Researcher: The target is a bacterial SRPBCC domain-containing protein.

Target sequence: MEKLKVTDKRLIKSIFVNREIEYVWHLWSTPEGLQRLLGIDSKIELRPFGAYELYFLPDAEKGLKGSEGCQVLSFIPNEMLSFTWNAPPNMETVRNHEYKTWVVLTFKKIDDKQTLVELIHLGWPEGKLWDEAYDYFDQSWGYVFDRMTKV

Starting minibinder: MSPEERERLLREYVREMIRAIKRAIERGNYEKAYLLLVLLRIAVKQYRRINGYFDEEEVERLLEAFR

In silico complex, binder last:
Amino acid sequence: MEKLKVTDKRLIKSIFVNREIEYVWHLWSTPEGLQRLLGIDSKIELRPFGAYELYFLPDAEKGLKGSEGCQVLSFIPNEMLSFTWNAPPNMETVRNHEYKTWVVLTFKKIDDKQTLVELIHLGWPEGKLWDEAYDYFDQSWGYVFDRMTKV
Amino acid sequence: MSPEERERLLREYVREMIRAIKRAIERGNYEKAYLLLVLLRIAVKQYRRINGYFDEEEVERLLEAFR
């Protein structure tokens, strides 16, 4: 079915990070930062429609390594980063769909040593397979956010 | 997608993830290895909840190694 009913469903994660805002921005906006946060390689071209590709499986075939084809949507340095997102290879119907969900990360300075980070993953269409992907990301984003407290 | 195809795709994903986890361990990148293992367990548990069974013995063995 090519026509989707996109909902207002929002997957939300929020956490306080005991680091200055520029450091937390760096974690998400650069390959060096993602290496520190997740231990993985990435390709990040910080511009509208630049690459936002995280390589969870660097030795897999091209197109199966991670978030290939995901792109930066918009950003405000130290305040907001938005990008499209996909799904792992076992969720092929969602992963290969022409329509993509997207993420908005926001960063708020609490003080010189603490940043509030919020992730909103949205654009969820109606559908059983989309609900399965939502459930997967509800758990996996939870782990990623817990990881941020240990940087 | 048929149940058979969904199971096949998960088995391929599990195989690739286990290979990547073992390589990360060999290279001393335990942070990456644990990240991948958590993501893999989430995917397998979701499949089991929906379809009732999936052999995860090697996944559990790897988790024990990281305890």

Modeller: All structures and outcomes here are computed, and none has been measured.

Researcher: The first design is L36M/I42V, in the binder's second helix. L36 rests against the target's F56, and I42 against its Y136, Q139 and S140. What happens?

Modeller: Predicted affinity is far lower, and the binder has no reliable placement. Both changes reshape nonpolar contacts, so a poorer fit is plausible, but either could be responsible. The starting design remains the current lead.

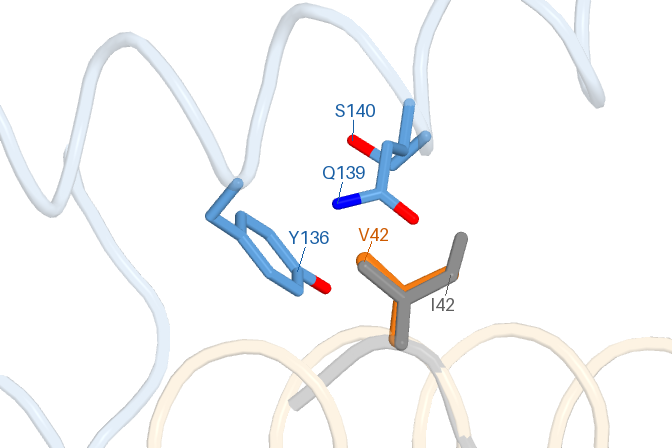
I42V beside target Y136, Q139 and S140, with the old side chain gray, the new one orange and target residues blue. Dashes in these pictures mark polar contacts in a single prediction; some don't hold up in repeat predictions, and the text doesn't count them.

Researcher: What about A43S? That helix 2 alanine sits against the target's Y136.

Modeller: Predicted binding is improved, making this the current lead. Serine only grazes target N90 and Y136, and binder K32 loses contact with target G39. A small hydroxyl may suit these polar neighbors, though the contacts don't explain the gain.

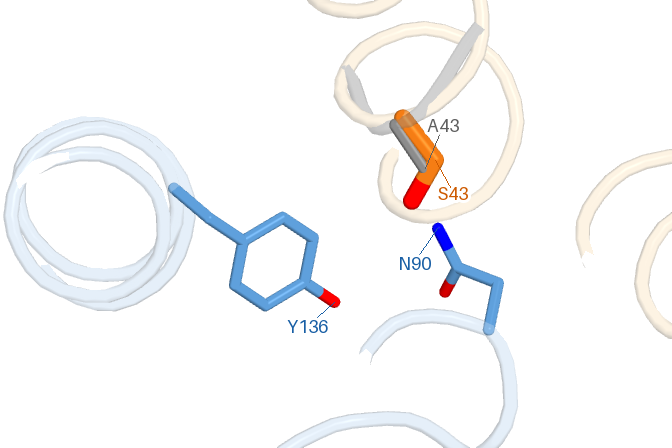
A43S with target N90 and Y136.

Researcher: Next is E31W/I50N, at opposite ends of helix 2. E31 hydrogen-bonds through its backbone to target R147, and I50 leans on target E132.

Modeller: The pair is computed to be strongly unfavorable, with no dependable pose, and is dropped. Tryptophan may be too bulky, or asparagine may cover E132 poorly.

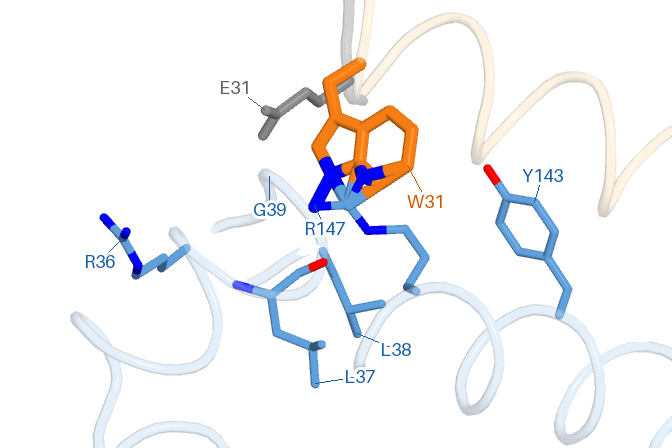
E31W near target L38, G39 and R147.

Researcher: And E31A/L39G? Besides E31's backbone bond, this involves L39, which lies mid-helix against the target's F56 and S140.

Modeller: Predicted binding is greatly reduced and the binder's position is uncertain, so neither is kept. Glycine removes a hydrophobic side chain and tends to loosen helices, making it the likelier cause, though not an isolated one.

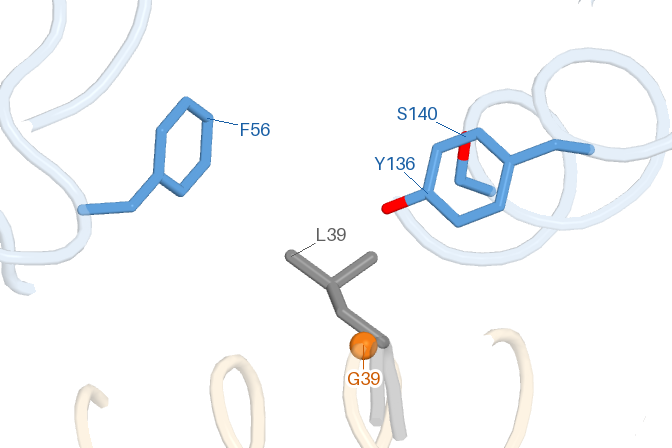
L39G, laid onto the earlier pose, with target F56, Y136 and S140.

Researcher: How does L39N do alone, at that same contact with target F56 and S140?

Modeller: It is predicted to be highly deleterious, again without a trustworthy pose, so leucine stays. Asparagine is nearly as large but polar, which suggests that F56 needs a hydrophobic partner.

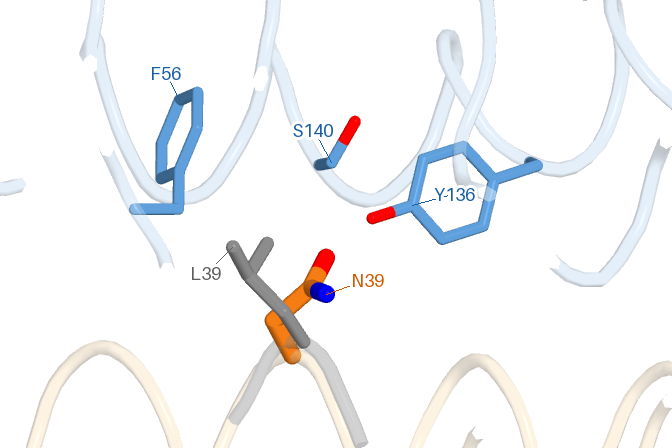
L39N, laid onto the earlier pose, with target F56, Y136 and S140.

Researcher: Now R6I/R23S/I42L. In helix 1, R6 forms a salt bridge with target E132 while lying near target K128, and R23 forms one with target D59. I42 meets target Y136, Q139 and S140.

Modeller: Predicted affinity is much lower, no convincing complex emerges, and the design is set aside. Losing two charge pairs could matter, as could shifting the side-chain branch at 42.

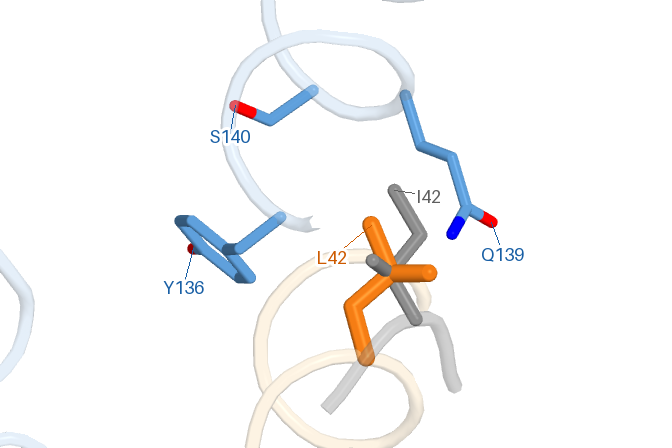
I42L with target Y136, Q139 and S140.

Researcher: Take E16R/R23K, both in helix 1. E16 brushes the target's L57 and A60, while R23 lies against its D59 in a salt bridge.

Modeller: This is expected to enhance affinity and becomes the current lead, keeping S43. K23 preserves the salt bridge, R16 adds a light touch on target L64, and binder K32 regains target G39. Replacing an acid with a base may suit the loop carrying D59, but neither change can be credited alone.

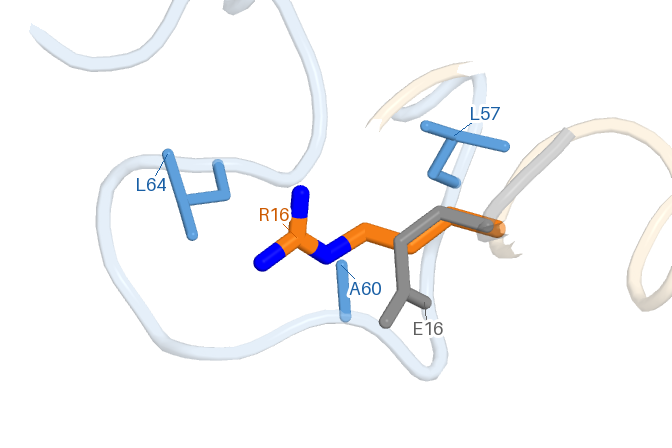
E16R with target L57, A60 and L64.

Researcher: What does L39K do to the leucine's contact with target F56 and S140?

Modeller: Predicted binding is sharply reduced, so it isn't adopted. K39 turns up against target W102, away from the original site, and binder L36 loses F56. Burying a charge is probably costly enough to displace the binder.

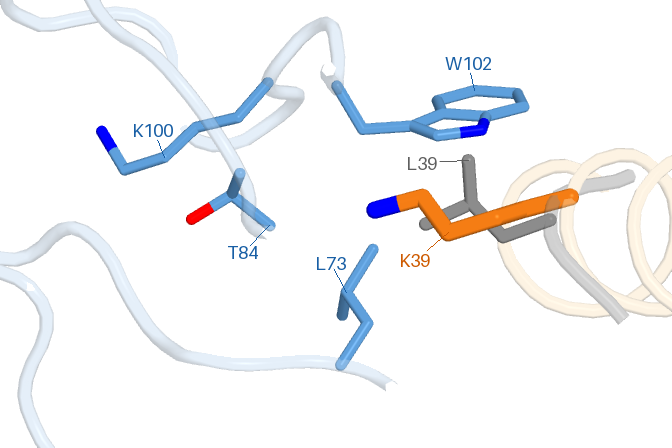
L39K with target L73, T84, K100 and W102, the old binder laid onto the new pose.

Researcher: Consider R16P/E31Y/V38E. R16 skims target L57, A60 and L64, E31 has its backbone bond to target R147, and V38, in helix 2, presses on target Y143.

Modeller: Together they are computed to be very unfavorable, leaving the pose unresolved and the current lead in place. Proline could break helix 1, glutamate puts charge against an aromatic ring, and tyrosine adds bulk. Their effects can't be separated.

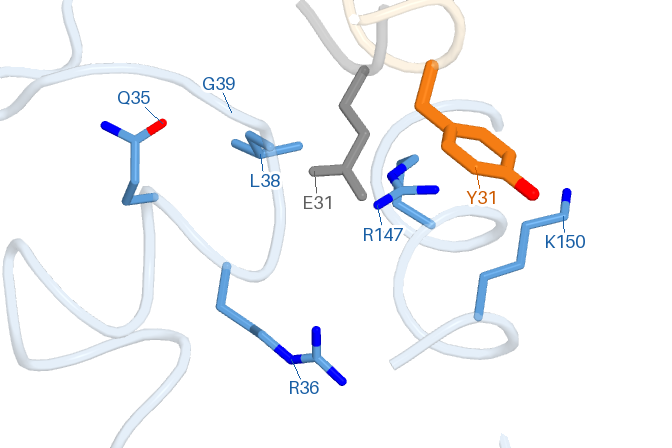
E31Y near target R36, G39, R147 and K150.

Researcher: And E31P by itself, where the backbone bonds to target R147?

Modeller: Predicted binding is essentially unchanged, and it isn't carried forward. The bond survives, and binder L9 gains contact with target N90. Proline is often tolerated at a helix's start, and the glutamate side chain seems dispensable.

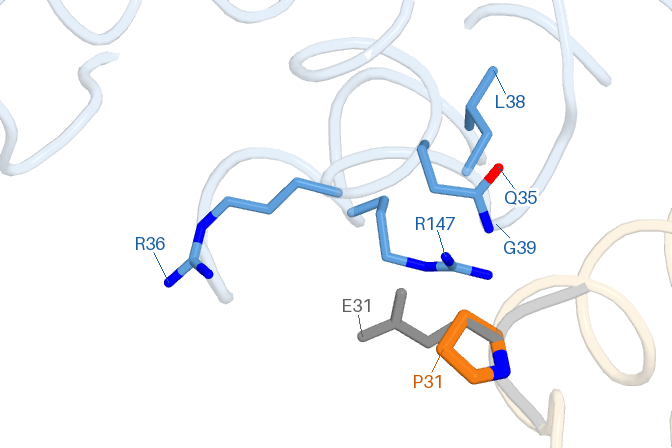
E31P near target L38, G39 and R147.

Researcher: Next comes L9D/S43A. L9, in helix 1, lies against target E92, and S43 lightly touches target N90 and Y136.

Modeller: This is expected to reduce affinity, so both are discarded. D9 contacts N90 but brings a negative charge close to E92, while A43 keeps the same faint contacts. Repulsion and the reversal of the earlier serine gain may both contribute.

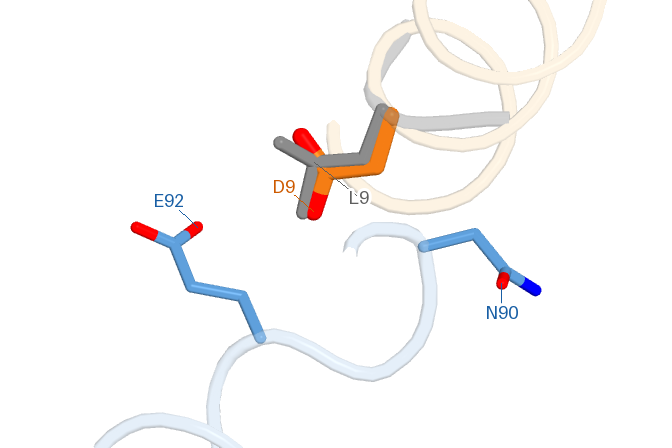
L9D with target N90 and E92.

Researcher: What about Y34Q? This helix 2 tyrosine now only grazes the target's Y143.

Modeller: The change is predicted to be neutral and isn't retained. Glutamine brushes target Y143 and R147, so the ring apparently adds little here.

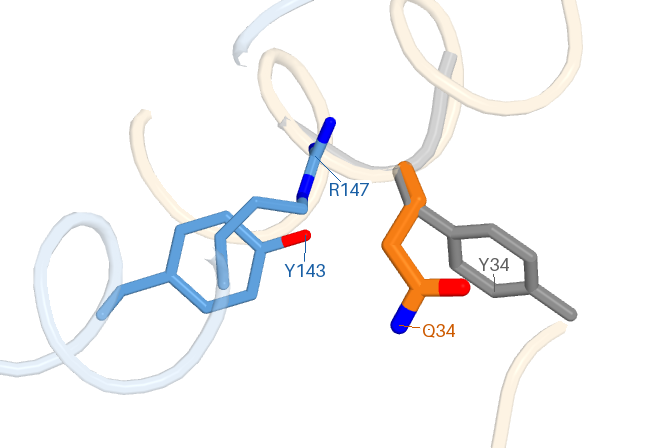
Y34Q with target Y143 and R147.

Researcher: And V38T, where valine sits against that same Y143?

Modeller: Predicted affinity is about the same, and valine stays. Threonine keeps the contact, probably because it shares valine's branched shape.

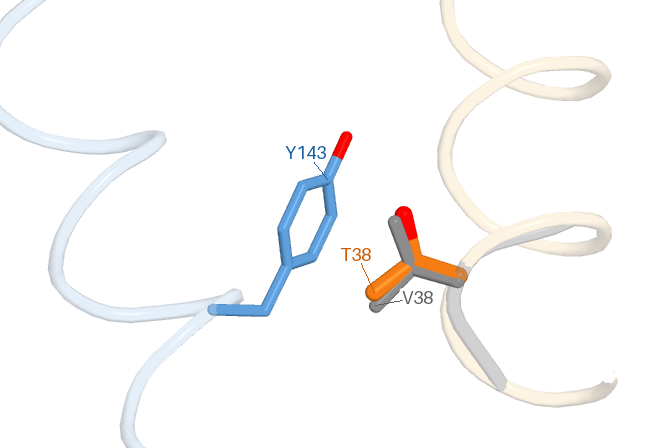
V38T with target Y143.

Researcher: Now R6D/E31R/R49K. R6 forms a salt bridge with target E132, R49 in helix 2 forms one with target D135, and E31 has its backbone bond to target R147.

Modeller: Predicted binding hardly moves, so the current lead stands. Both salt bridges disappear. R31 keeps the backbone bond despite the like charge of R147 and adds a hydrogen bond to target R36's backbone, while binder L9 picks up target N90. Either the bridges matter little or the gains offset them.

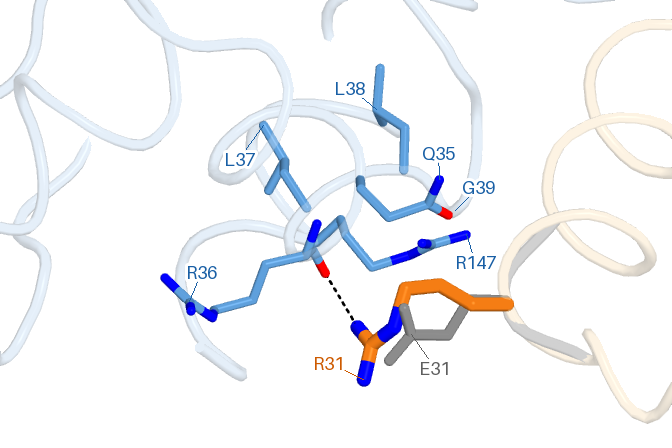
E31R near target R36, G39 and R147.

Researcher: How about I50K/N51H, at the end of helix 2? I50 touches target E132, and N51 has no lasting partner on the target.

Modeller: They are predicted to be neutral and are left out. K50 keeps the contact and adds a salt bridge with E132, while H51 stays unengaged. Water may compete for that charge pair, limiting its value.

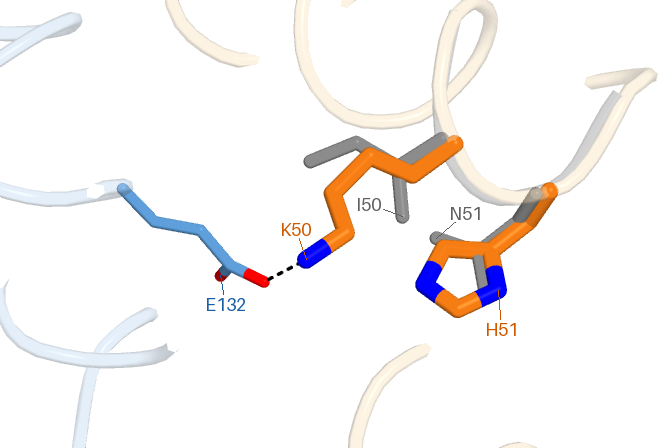
I50K/N51H with target E132.

Researcher: Then R6E/E31P/I50K? R6 and I50 both meet target E132, and E31's backbone meets target R147.

Modeller: Again predicted affinity is little changed, and nothing is kept. E6 puts a like charge near E132, while K50 forms a salt bridge with it, perhaps compensating. P31 only skims target L38, G39 and R147, but binder K32 gains a backbone-to-backbone hydrogen bond with L38, and binder L9 contacts target N90.

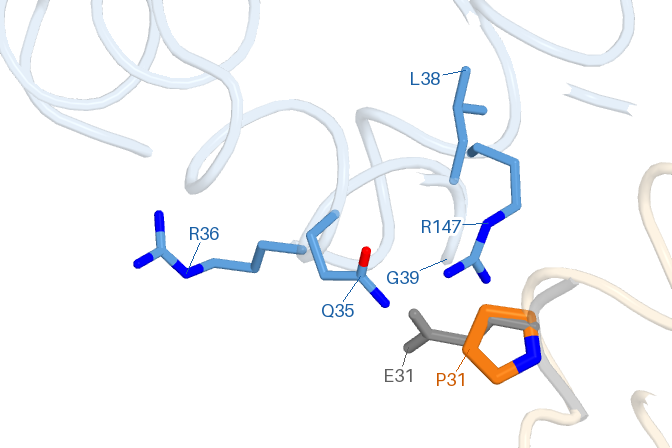
E31P near target L38, G39 and R147.

Researcher: Next is Y34Q/Q46N/E57S. Y34 grazes target Y143. Q46, in helix 2, lies against target E132 and hydrogen-bonds to its backbone and to target D135. E57, in helix 3, makes no regular target contact.

Modeller: The combination is predicted to be beneficial, and all three join the current lead. N46 hydrogen-bonds to target Q139 instead, as does binder K45. Q34 brushes Y143 and R147, and S57 remains unengaged. Since Y34Q alone was neutral, the shorter amide at 46 is a plausible source, though it isn't isolated.

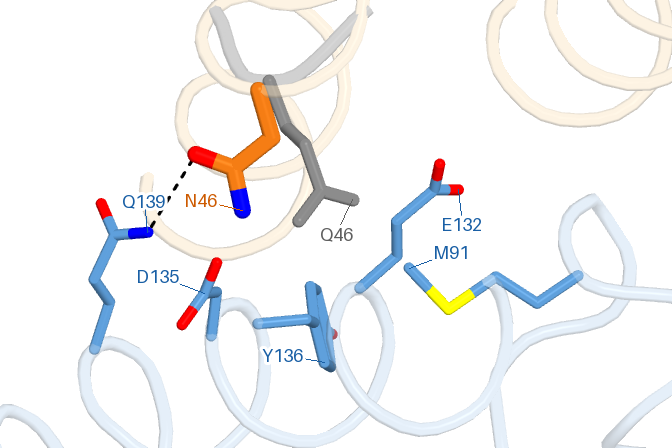
Q46N with target E132, D135, Y136 and Q139.

Researcher: What about K32Q? That helix 2 lysine lies along the target's G39 and I40.

Modeller: Predicted binding stays about level, so lysine remains. Q32 keeps I40 and hydrogen-bonds to target F56's backbone. Binder R27 gains a salt bridge with target D59, and target L57 trades binder Y13 for binder L36. These exchanges seem to balance.

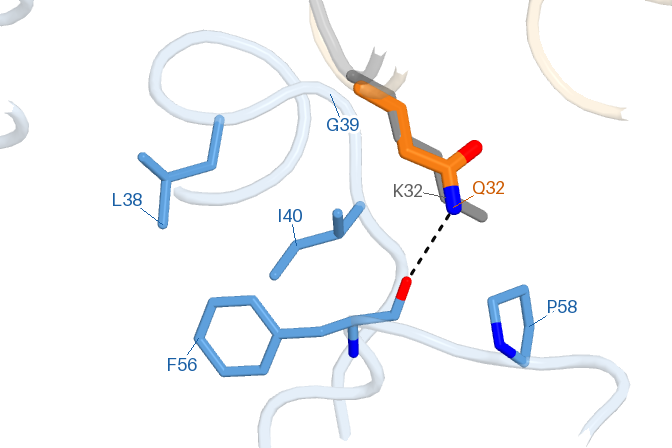
K32Q with target G39, I40 and F56.

Researcher: And L36F/I42Q/N46D? L36 meets target F56, I42 meets target Y136, Q139 and S140, and N46 bonds to Q139.

Modeller: Predicted affinity is far lower, with no credible pose, and the design is dropped. Phenylalanine may crowd F56, glutamine makes a nonpolar contact polar, and aspartate sits near the target's acidic E132 and D135. Any of these could contribute.

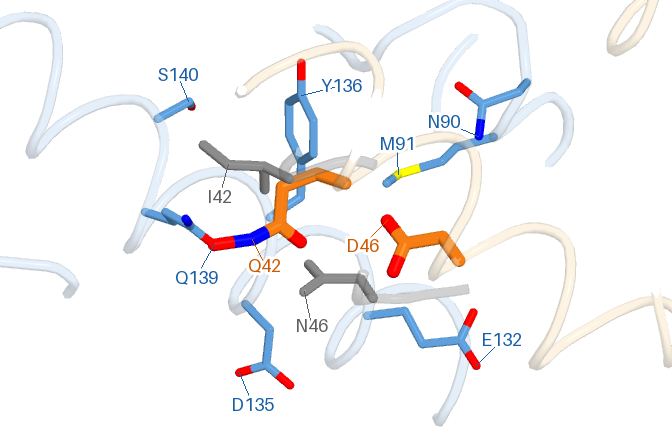
I42Q/N46D with target E132, D135, Y136, Q139 and S140.

Researcher: Which design comes out best overall?

Modeller: The one carrying E16R/R23K/Y34Q/A43S/Q46N/E57S. Its predicted binding is greatly improved over the start, and its modelled interface is confident.

Final sequence: MSPEERERLLREYVRRMIRAIKKAIERGNYEKAQLLLVLLRISVKNYRRINGYFDESEVERLLEAFR

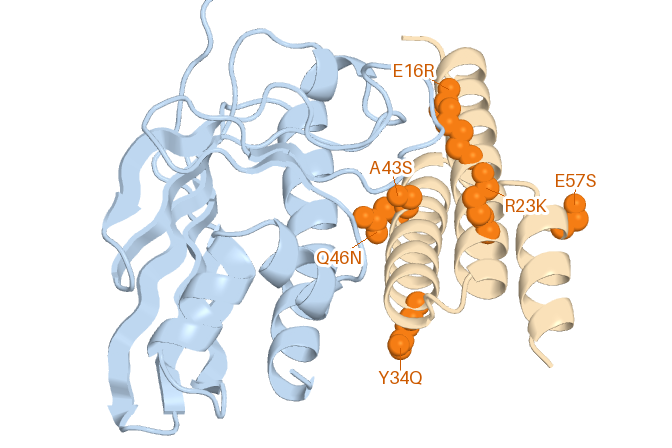
The final complex, with the target pale blue, the binder pale orange and side chains that differ from the start as orange spheres.

Researcher: So what does this target want from a binder?

Modeller: The predictions favor a hydrophobic face on helix 2, with binder L35, L36, V38, L39 and I42 covering the target's F56, Y136 and Y143. Leucine at 39 has the clearest support, since asparagine or lysine alone is heavily penalized. Isoleucine at 42 looks worth keeping, though its replacements always came with other changes. Position 38 accepts valine or the similarly shaped threonine. From helix 1, Y13 and M17 cover target L57, with Y13 also reaching target P88, P89 and N90.

Around that core, the predictions favor serine at 43 and, as parts of combinations, basic residues at 16 and 23 near the target's D59 loop, and asparagine at 46 bonding to target Q139 alongside binder K45. Positions 31, 32, 34 and 50 allow some variety, and extra salt bridges bring no dependable gain. Above all, avoid polar or charged residues at 39. With less certainty, avoid reshaping 36 or 42, placing glycine or proline mid-helix, or putting an acid at 9 beside the target's E92.